Q: What are the sequences?

A: The target is a YgiT-type zinc finger domain protein from Bacillales: MKCFHCGAECMAQRGNLGWTSDDGIRVTISGAKFHACPMCNTAIFPQNVKDWLEKALDQKRAIGGSPYLFLNAFAFAHS

The starting antibody Fv, numbered sequentially along each chain, is: VH: QVQLQQSGPELVRPGASVKISCKASGYTFTDHNMNWVKQRPGQGLEWIGWIYPDDGYTKYNEKFKGKATLTVDKSSSTAFMQLSSLTSEDSAVYFCATRLFGNPEYWGQGTTVTVSS VL: DIVMTQAAFSNPVTLGTSASISCRSSKSVQDPLGRDLLYWYLQRPGQSPQLLIYRASNRASGVPDRFSGSGSGTDFALRISRVEAEDVGVYYCGQNLDGSQTFGTGTKLELK

A model of the two together, with the target as the first chain:
Amino acid sequence: MKCFHCGAECMAQRGNLGWTSDDGIRVTISGAKFHACPMCNTAIFPQNVKDWLEKALDQKRAIGGSPYLFLNAFAFAHS
Amino acid sequence: QVQLQQSGPELVRPGASVKISCKASGYTFTDHNMNWVKQRPGQGLEWIGWIYPDDGYTKYNEKFKGKATLTVDKSSSTAFMQLSSLTSEDSAVYFCATRLFGNPEYWGQGTTVTVSS
Amino acid sequence: DIVMTQAAFSNPVTLGTSASISCRSSKSVQDPLGRDLLYWYLQRPGQSPQLLIYRASNRASGVPDRFSGSGSGTDFALRISRVEAEDVGVYYCGQNLDGSQTFGTGTKLELK
């Protein structure tokens, strides 16, 4: 997978990742598979992980309250 | 109905500090970041930073660290920005803005700060 | 840091015709979900900025459908069909990657 911005080869990884969404939700995921660009620090998930994350984010938005969302990707892999 | 009401214009001397306010209504103030944005006369927009009102956590544009300090008063649903060591470069309109979950976005009317020698 | 580049002026347009405004980012504005976190704002004279488009192509609530956003990665455009007098102002693009914001320098929409 090549980085969209710089064209460098992104490296497949598994690990913990955090970021803040554009609407202020602070996401922390343990055990995620993703690709990372070593030059840009850009990370992107496989499509099935993206779909899961989008669903979790939509559920968080519906509930409201604290902006923190903690997810365990190992639990996702077996559901 | 969401509303952000900012404090009135400020005329201040170089070297002084100023604190401007943004009072929020129509949504849960503690759930959403409050952003601050600078616009110099005839210039574009610069993001200063945001504060999460529930716990006071902040994120700043590096350019504004040491210049701007963001705080809140949860009981009055009011966000504040203090600007320190004022120079003519700080003369601008300052906006507060918030983005709710799902991306609805609301802006205050702006507060003009004028630093005169 | 991500730099957002816009031309200072659009090509002048006649009322009722189309306008297009470009924005380029120095780096990808794509989040880990693959969404382009690119925003379009209109600031009319003496007013606060108004969000028009979020995530490159989604219209904000209450924004007429003659406004549309397109592009991906680093190259983005705002199209305004059937330009009206109230569309005059400065258009800013902005990015919101990982909780940080950067705005473009703005493009003034000019009428003939």

Q: Where is the site?

A: It spans the target's Trp19 to Arg26, helical residues from Lys50 to Arg61, and Gly64 to Tyr68, plus Phe4, His5 and Phe45. All structures and outcomes here are predictions, with no binding measurements behind them.

Q: The first trial combines heavy-chain F101E and light-chain R35G. Phe101 packs against target Ile25, Arg61, Gly64 and Pro67, while Arg35 forms a salt bridge with target Glu54. What happens?

A: The pair is predicted to weaken binding greatly, and no reliable pose emerges. Losing either the aromatic packing or the charge pair could be responsible.

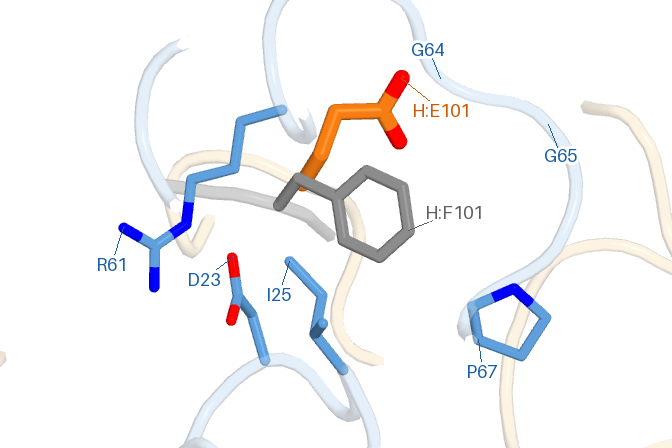
Heavy-chain F101E near target Ile25, Arg61 and Pro67, with the old side chain gray, the new orange and target residues blue. In every panel, a dashed line is a polar contact in that particular model; the description keeps to bonds found in a majority of the models.

Q: What about light-chain D31N with G34A? Asp31 has no steady contact, and Gly34 grazes target Lys50.

A: Predicted binding weakens. Both new residues merely brush the target, and light-chain Asp98 loses its hydrogen bond to the target's Thr20 backbone. The loop may settle differently.

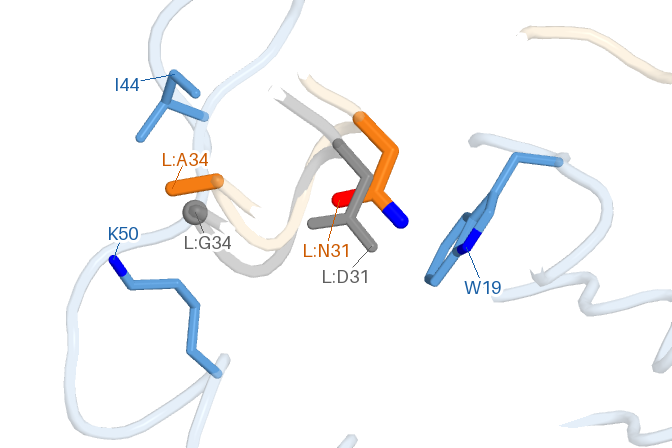
Light-chain D31N and G34A near target Trp19, Ile44 and Lys50.

Q: Light-chain Gln30 lacks a steady contact. What does Q30L do?

A: It is predicted to leave binding about the same. Leucine meets target Phe4, but this apparently adds little.

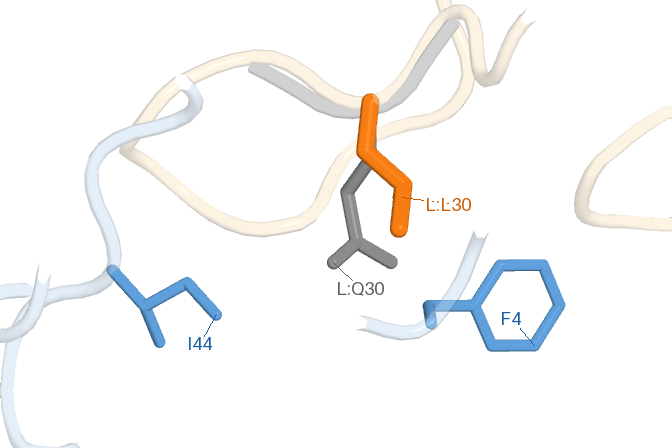
Light-chain Q30L near target Phe4 and Ile44.

Q: And heavy-chain D31A with light-chain L33Y? Asp31 rests on target Gly65, and Leu33 sits against target Trp19, Lys50 and Leu53.

A: Together they are predicted to weaken binding sharply, leaving the pose uncertain. Tyrosine may be too bulky for leucine's niche, though the substitutions are not separated.

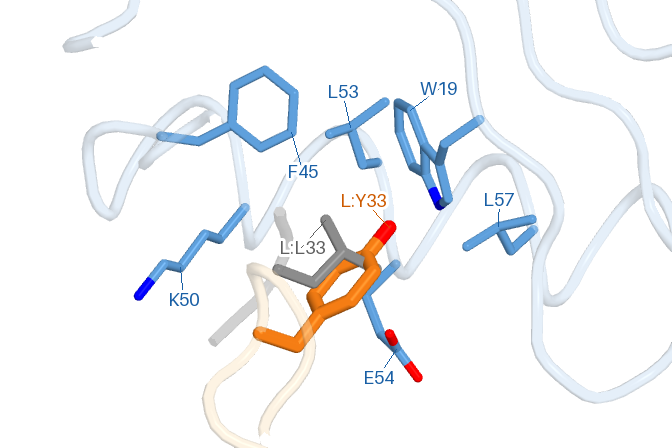
Light-chain L33Y near target Trp19, Lys50 and Leu53.

Q: Heavy-chain Arg99 hydrogen-bonds to the target's Asp22 backbone and lies against Asp23. How does R99L fare?

A: It is predicted to weaken binding. Leucine still touches Asp23, but offers neither the hydrogen bond nor the positive charge that probably suits this acidic loop.

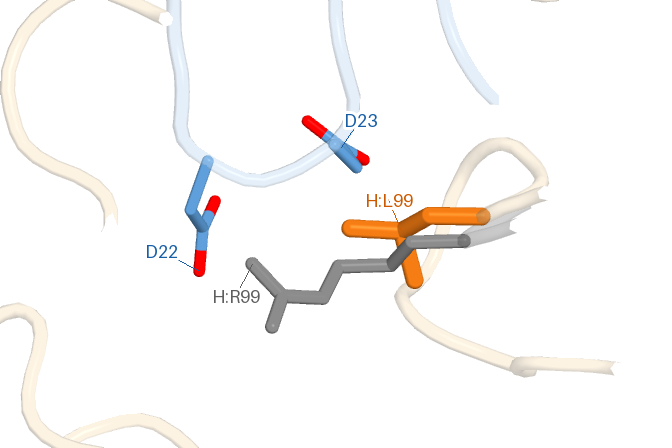
Heavy-chain R99L near target Asp22 and Asp23.

Q: What of light-chain L33H with L37M? Leu33 contacts target Trp19, Lys50 and Leu53, and Leu37 contacts target Asp22.

A: Weaker binding is predicted, with no dependable pose. A polar ring may suit the niche at 33 poorly, but methionine could also contribute.

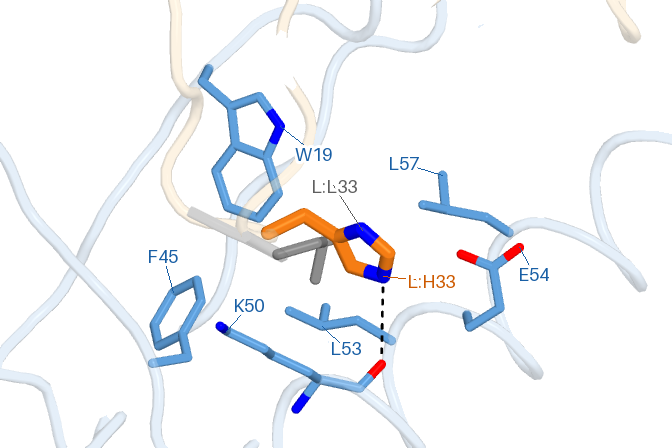
Light-chain L33H near target Trp19, Lys50 and Leu53.

Q: What if heavy-chain Arg99, beside target Asp22 and Asp23, undergoes R99G?

A: This is predicted to weaken binding severely, and the pose is unresolved. Glycine presumably gives up even the packing that leucine retains, and may loosen the loop.

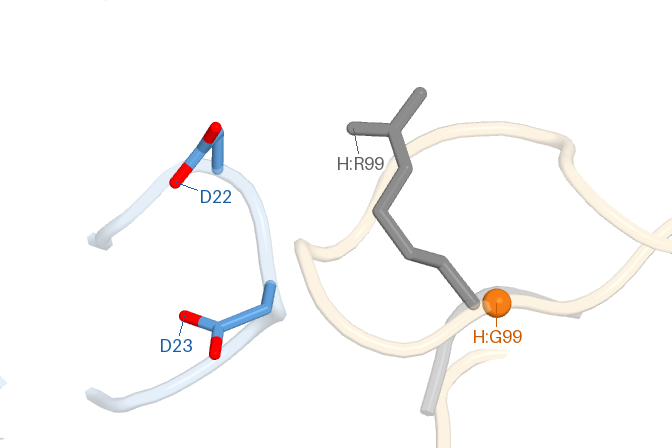
Heavy-chain R99G laid onto the parent's pose, near target Asp22 and Asp23.

Q: Heavy-chain Asp31 rests on target Gly65. What follows from D31H?

A: Predicted binding hardly changes. Histidine keeps that contact, suggesting that a negative charge is unnecessary here.

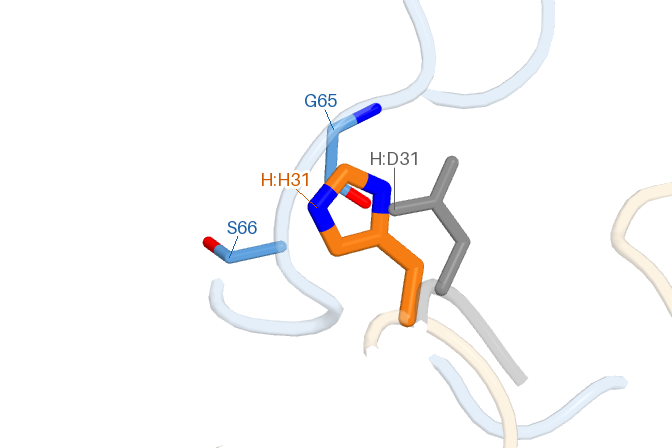
Heavy-chain D31H near target Gly65 and Ser66.

Q: And heavy-chain Y57G, where the tyrosine just brushes target Arg26?

A: Binding is predicted to stay much as it is. Glycine makes no steady contact, so the ring seems dispensable.

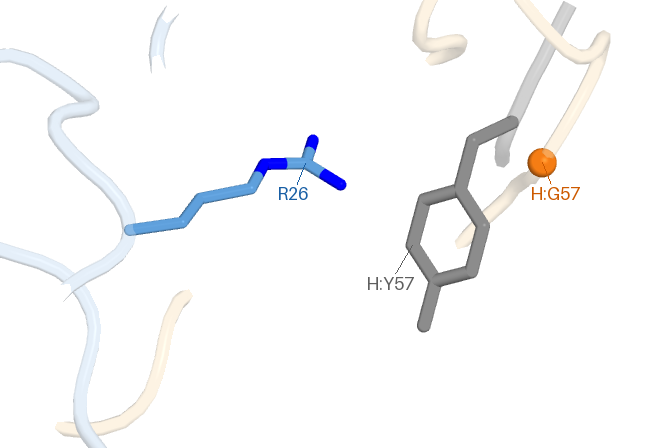
Heavy-chain Y57G near target Arg26.

Q: How about heavy-chain Y57R with light-chain L33Y? Tyr57 skims target Arg26, and Leu33 nestles against target Trp19, Lys50 and Leu53.

A: The combination is predicted to weaken binding greatly, with no trustworthy pose. Every variant replacing Leu33 fares poorly, which implicates that position, though always alongside another substitution. Arg57 might also repel target Arg26.

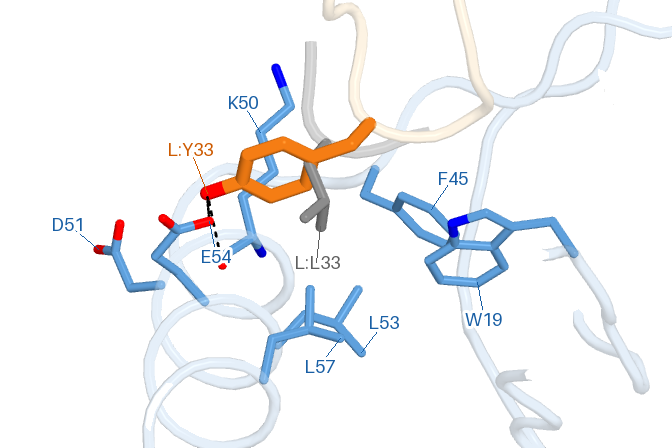
Light-chain L33Y near target Trp19, Lys50, Leu53 and Glu54.

Q: Heavy-chain Phe101 packs against target Ile25, Arg61, Gly64 and Pro67. What does F101Y do?

A: It is predicted to strengthen binding, and this design becomes the parent. Tyrosine keeps the packing and adds hydrogen bonds to the target backbone at Gly65 and Ser66. These likely outweigh the light-chain contacts lost with target His5 and Thr20.

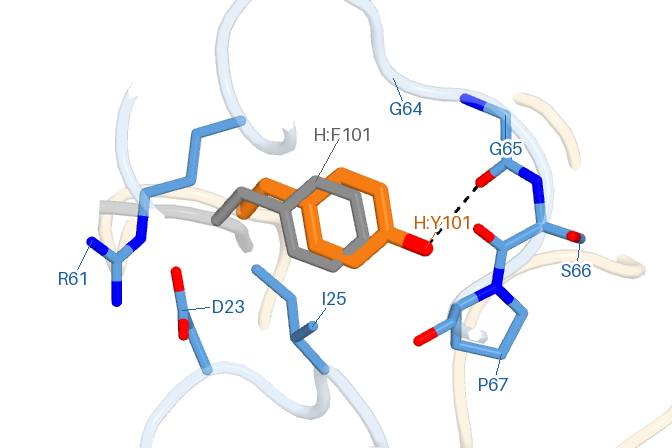
Heavy-chain F101Y near target Ile25, Arg61, Gly65, Ser66 and Pro67.

Q: The backbone of heavy-chain Gly102 hydrogen-bonds to target Asp23. What about G102P?

A: The substitution is predicted to weaken binding relative to the new parent. Proline makes no steady contact and the pose shifts, plausibly because it has no backbone NH to donate and stiffens the loop.

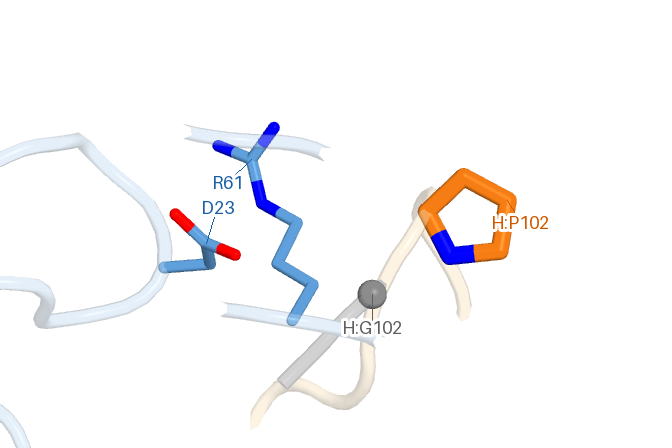
Heavy-chain G102P near target Asp23 and Arg61.

Q: What comes of heavy-chain Y52N with light-chain L37V? Tyr52 lies against target Arg26, Pro67 and Tyr68, and Leu37 against target Asp22.

A: The pair is predicted to strengthen binding, and both carry forward into the parent. Asn52 keeps the Pro67 contact and hydrogen-bonds to Tyr68, while Val37 still touches Asp22. Heavy-chain Asp31, Asn33 and Asp54 gain hydrogen bonds to target Gly65, Gly24 and Ser66 respectively, although Asn33 loses its bond to Arg26 and Tyr101 its bond to Ser66. Smaller side chains may allow a closer fit, but neither substitution can be credited alone.

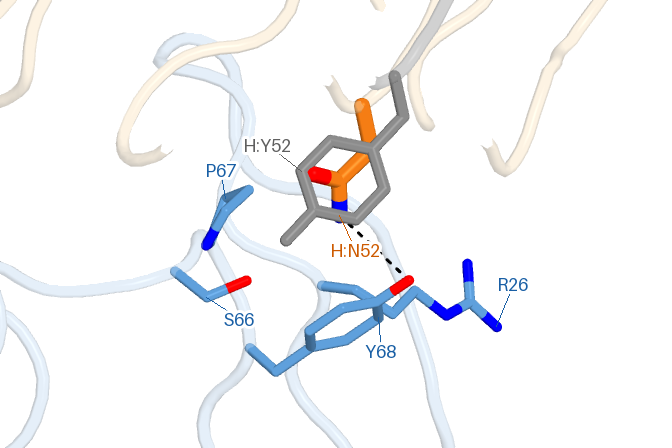
Heavy-chain Y52N near target Arg26, Pro67 and Tyr68.

Q: Heavy-chain Asn103 only grazes target Asp22 and Asp23. How does N103Y compare?

A: Predicted binding is essentially unchanged. Tyrosine hydrogen-bonds to target Asp22 and Arg61, but light-chain Asn96 loses its bond to Asp22 and light-chain Asp31 ends up near that like charge. Gains and losses may cancel.

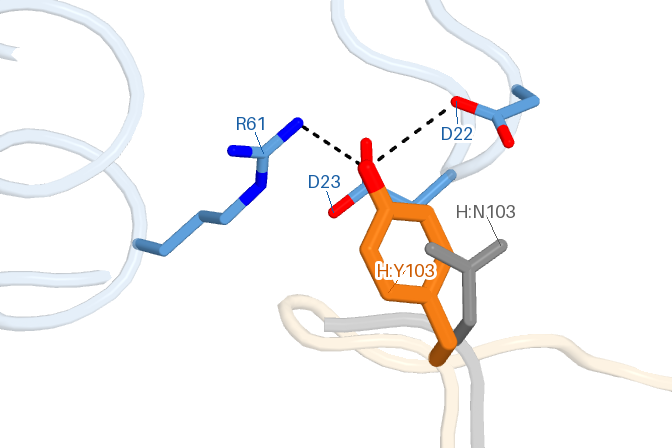
Heavy-chain N103Y near target Asp22, Asp23 and Arg61.

Q: Heavy-chain Tyr101 contacts target Ile25, Arg61, Gly64 and Pro67 and hydrogen-bonds to Gly65. What does Y101E do?

A: It is predicted to weaken binding drastically. Glutamate touches only Arg61, and the hydrogen bonds from heavy-chain Asn52 and Gly102 disappear. The pocket appears to need a ring more than a charge complementing Arg61.

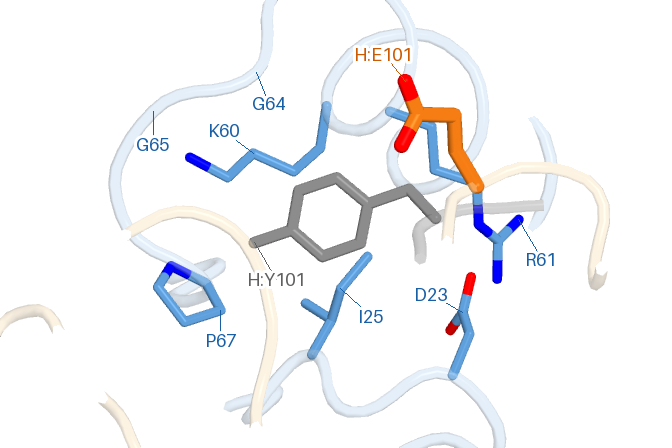
Heavy-chain Y101E near target Ile25, Arg61, Gly65 and Pro67.

Q: Light-chain Tyr39 initially hydrogen-bonds to target Asp22, but has no steady contact in this parent. What about Y39S?

A: No appreciable change in binding is predicted. Serine makes no steady contact either, so little seems to be lost.

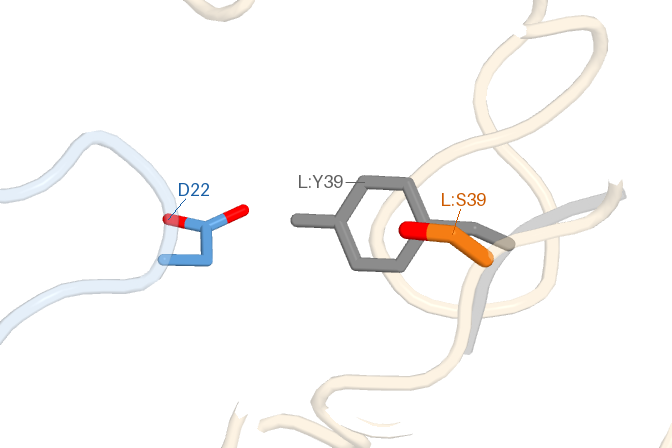
Light-chain Y39S near target Asp22.

Q: And heavy-chain L100F with light-chain G34F? Leu100 brushes target Asp23, and Gly34 has no steady contact.

A: They are predicted to weaken binding greatly. Phe100 still only brushes Asp23, while Phe34 meets target Lys50. These contacts do not explain the drop, though added bulk might strain either loop.

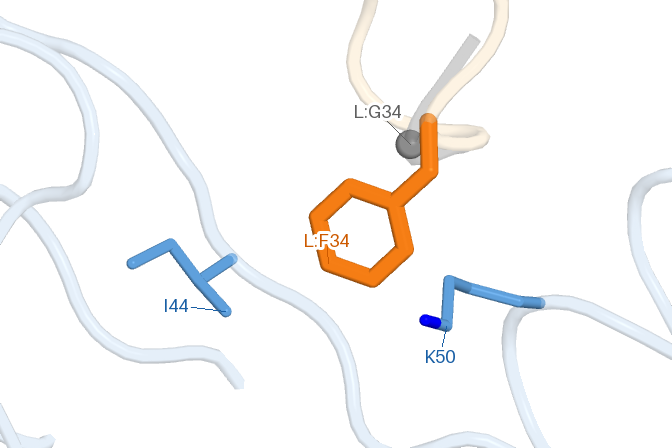
Light-chain G34F near target Ile44 and Lys50.

Q: Which design is best overall?

A: The one carrying heavy-chain F101Y and Y52N with light-chain L37V. It is predicted to bind far more strongly than the start, with moderate confidence in its interface.

Its sequence is: VH: QVQLQQSGPELVRPGASVKISCKASGYTFTDHNMNWVKQRPGQGLEWIGWINPDDGYTKYNEKFKGKATLTVDKSSSTAFMQLSSLTSEDSAVYFCATRLYGNPEYWGQGTTVTVSS VL: DIVMTQAAFSNPVTLGTSASISCRSSKSVQDPLGRDVLYWYLQRPGQSPQLLIYRASNRASGVPDRFSGSGSGTDFALRISRVEAEDVGVYYCGQNLDGSQTFGTGTKLELK

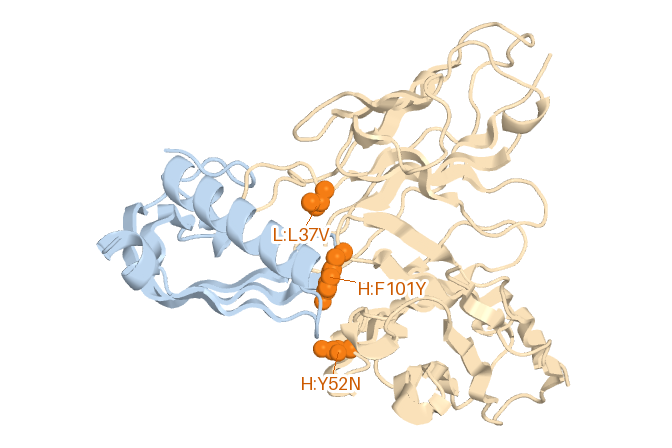
The final complex, with the target pale blue, the binder pale orange and side chains differing from the start as orange spheres.

Q: What does this target want from a binder?

A: The predictions favor an aromatic ring at heavy-chain 101, preferably tyrosine, which packs among target Ile25, Arg61 and Pro67 and bonds to the Gly65 backbone. At the target's acidic Asp22 and Asp23, they favor heavy-chain Arg99 and Gly102 as hydrogen-bonding partners. Heavy-chain Asn52, reaching target Tyr68, is favored together with light-chain Val37.

On less direct evidence, they favor keeping light-chain Leu33 against target Trp19 and Leu53. Light-chain Arg35 and Arg55 supply modelled salt bridges to target Glu54 and Asp22, though neither is tested alone. Heavy-chain 31, 57 and 103 and light-chain 30 and 39 each tolerate a substitution without gain.

The predictions disfavor glutamate at heavy-chain 101, proline at 102 and removing the arginine at 99. From paired substitutions only, they also caution against rings at light-chain 33 and larger residues at light-chain 34.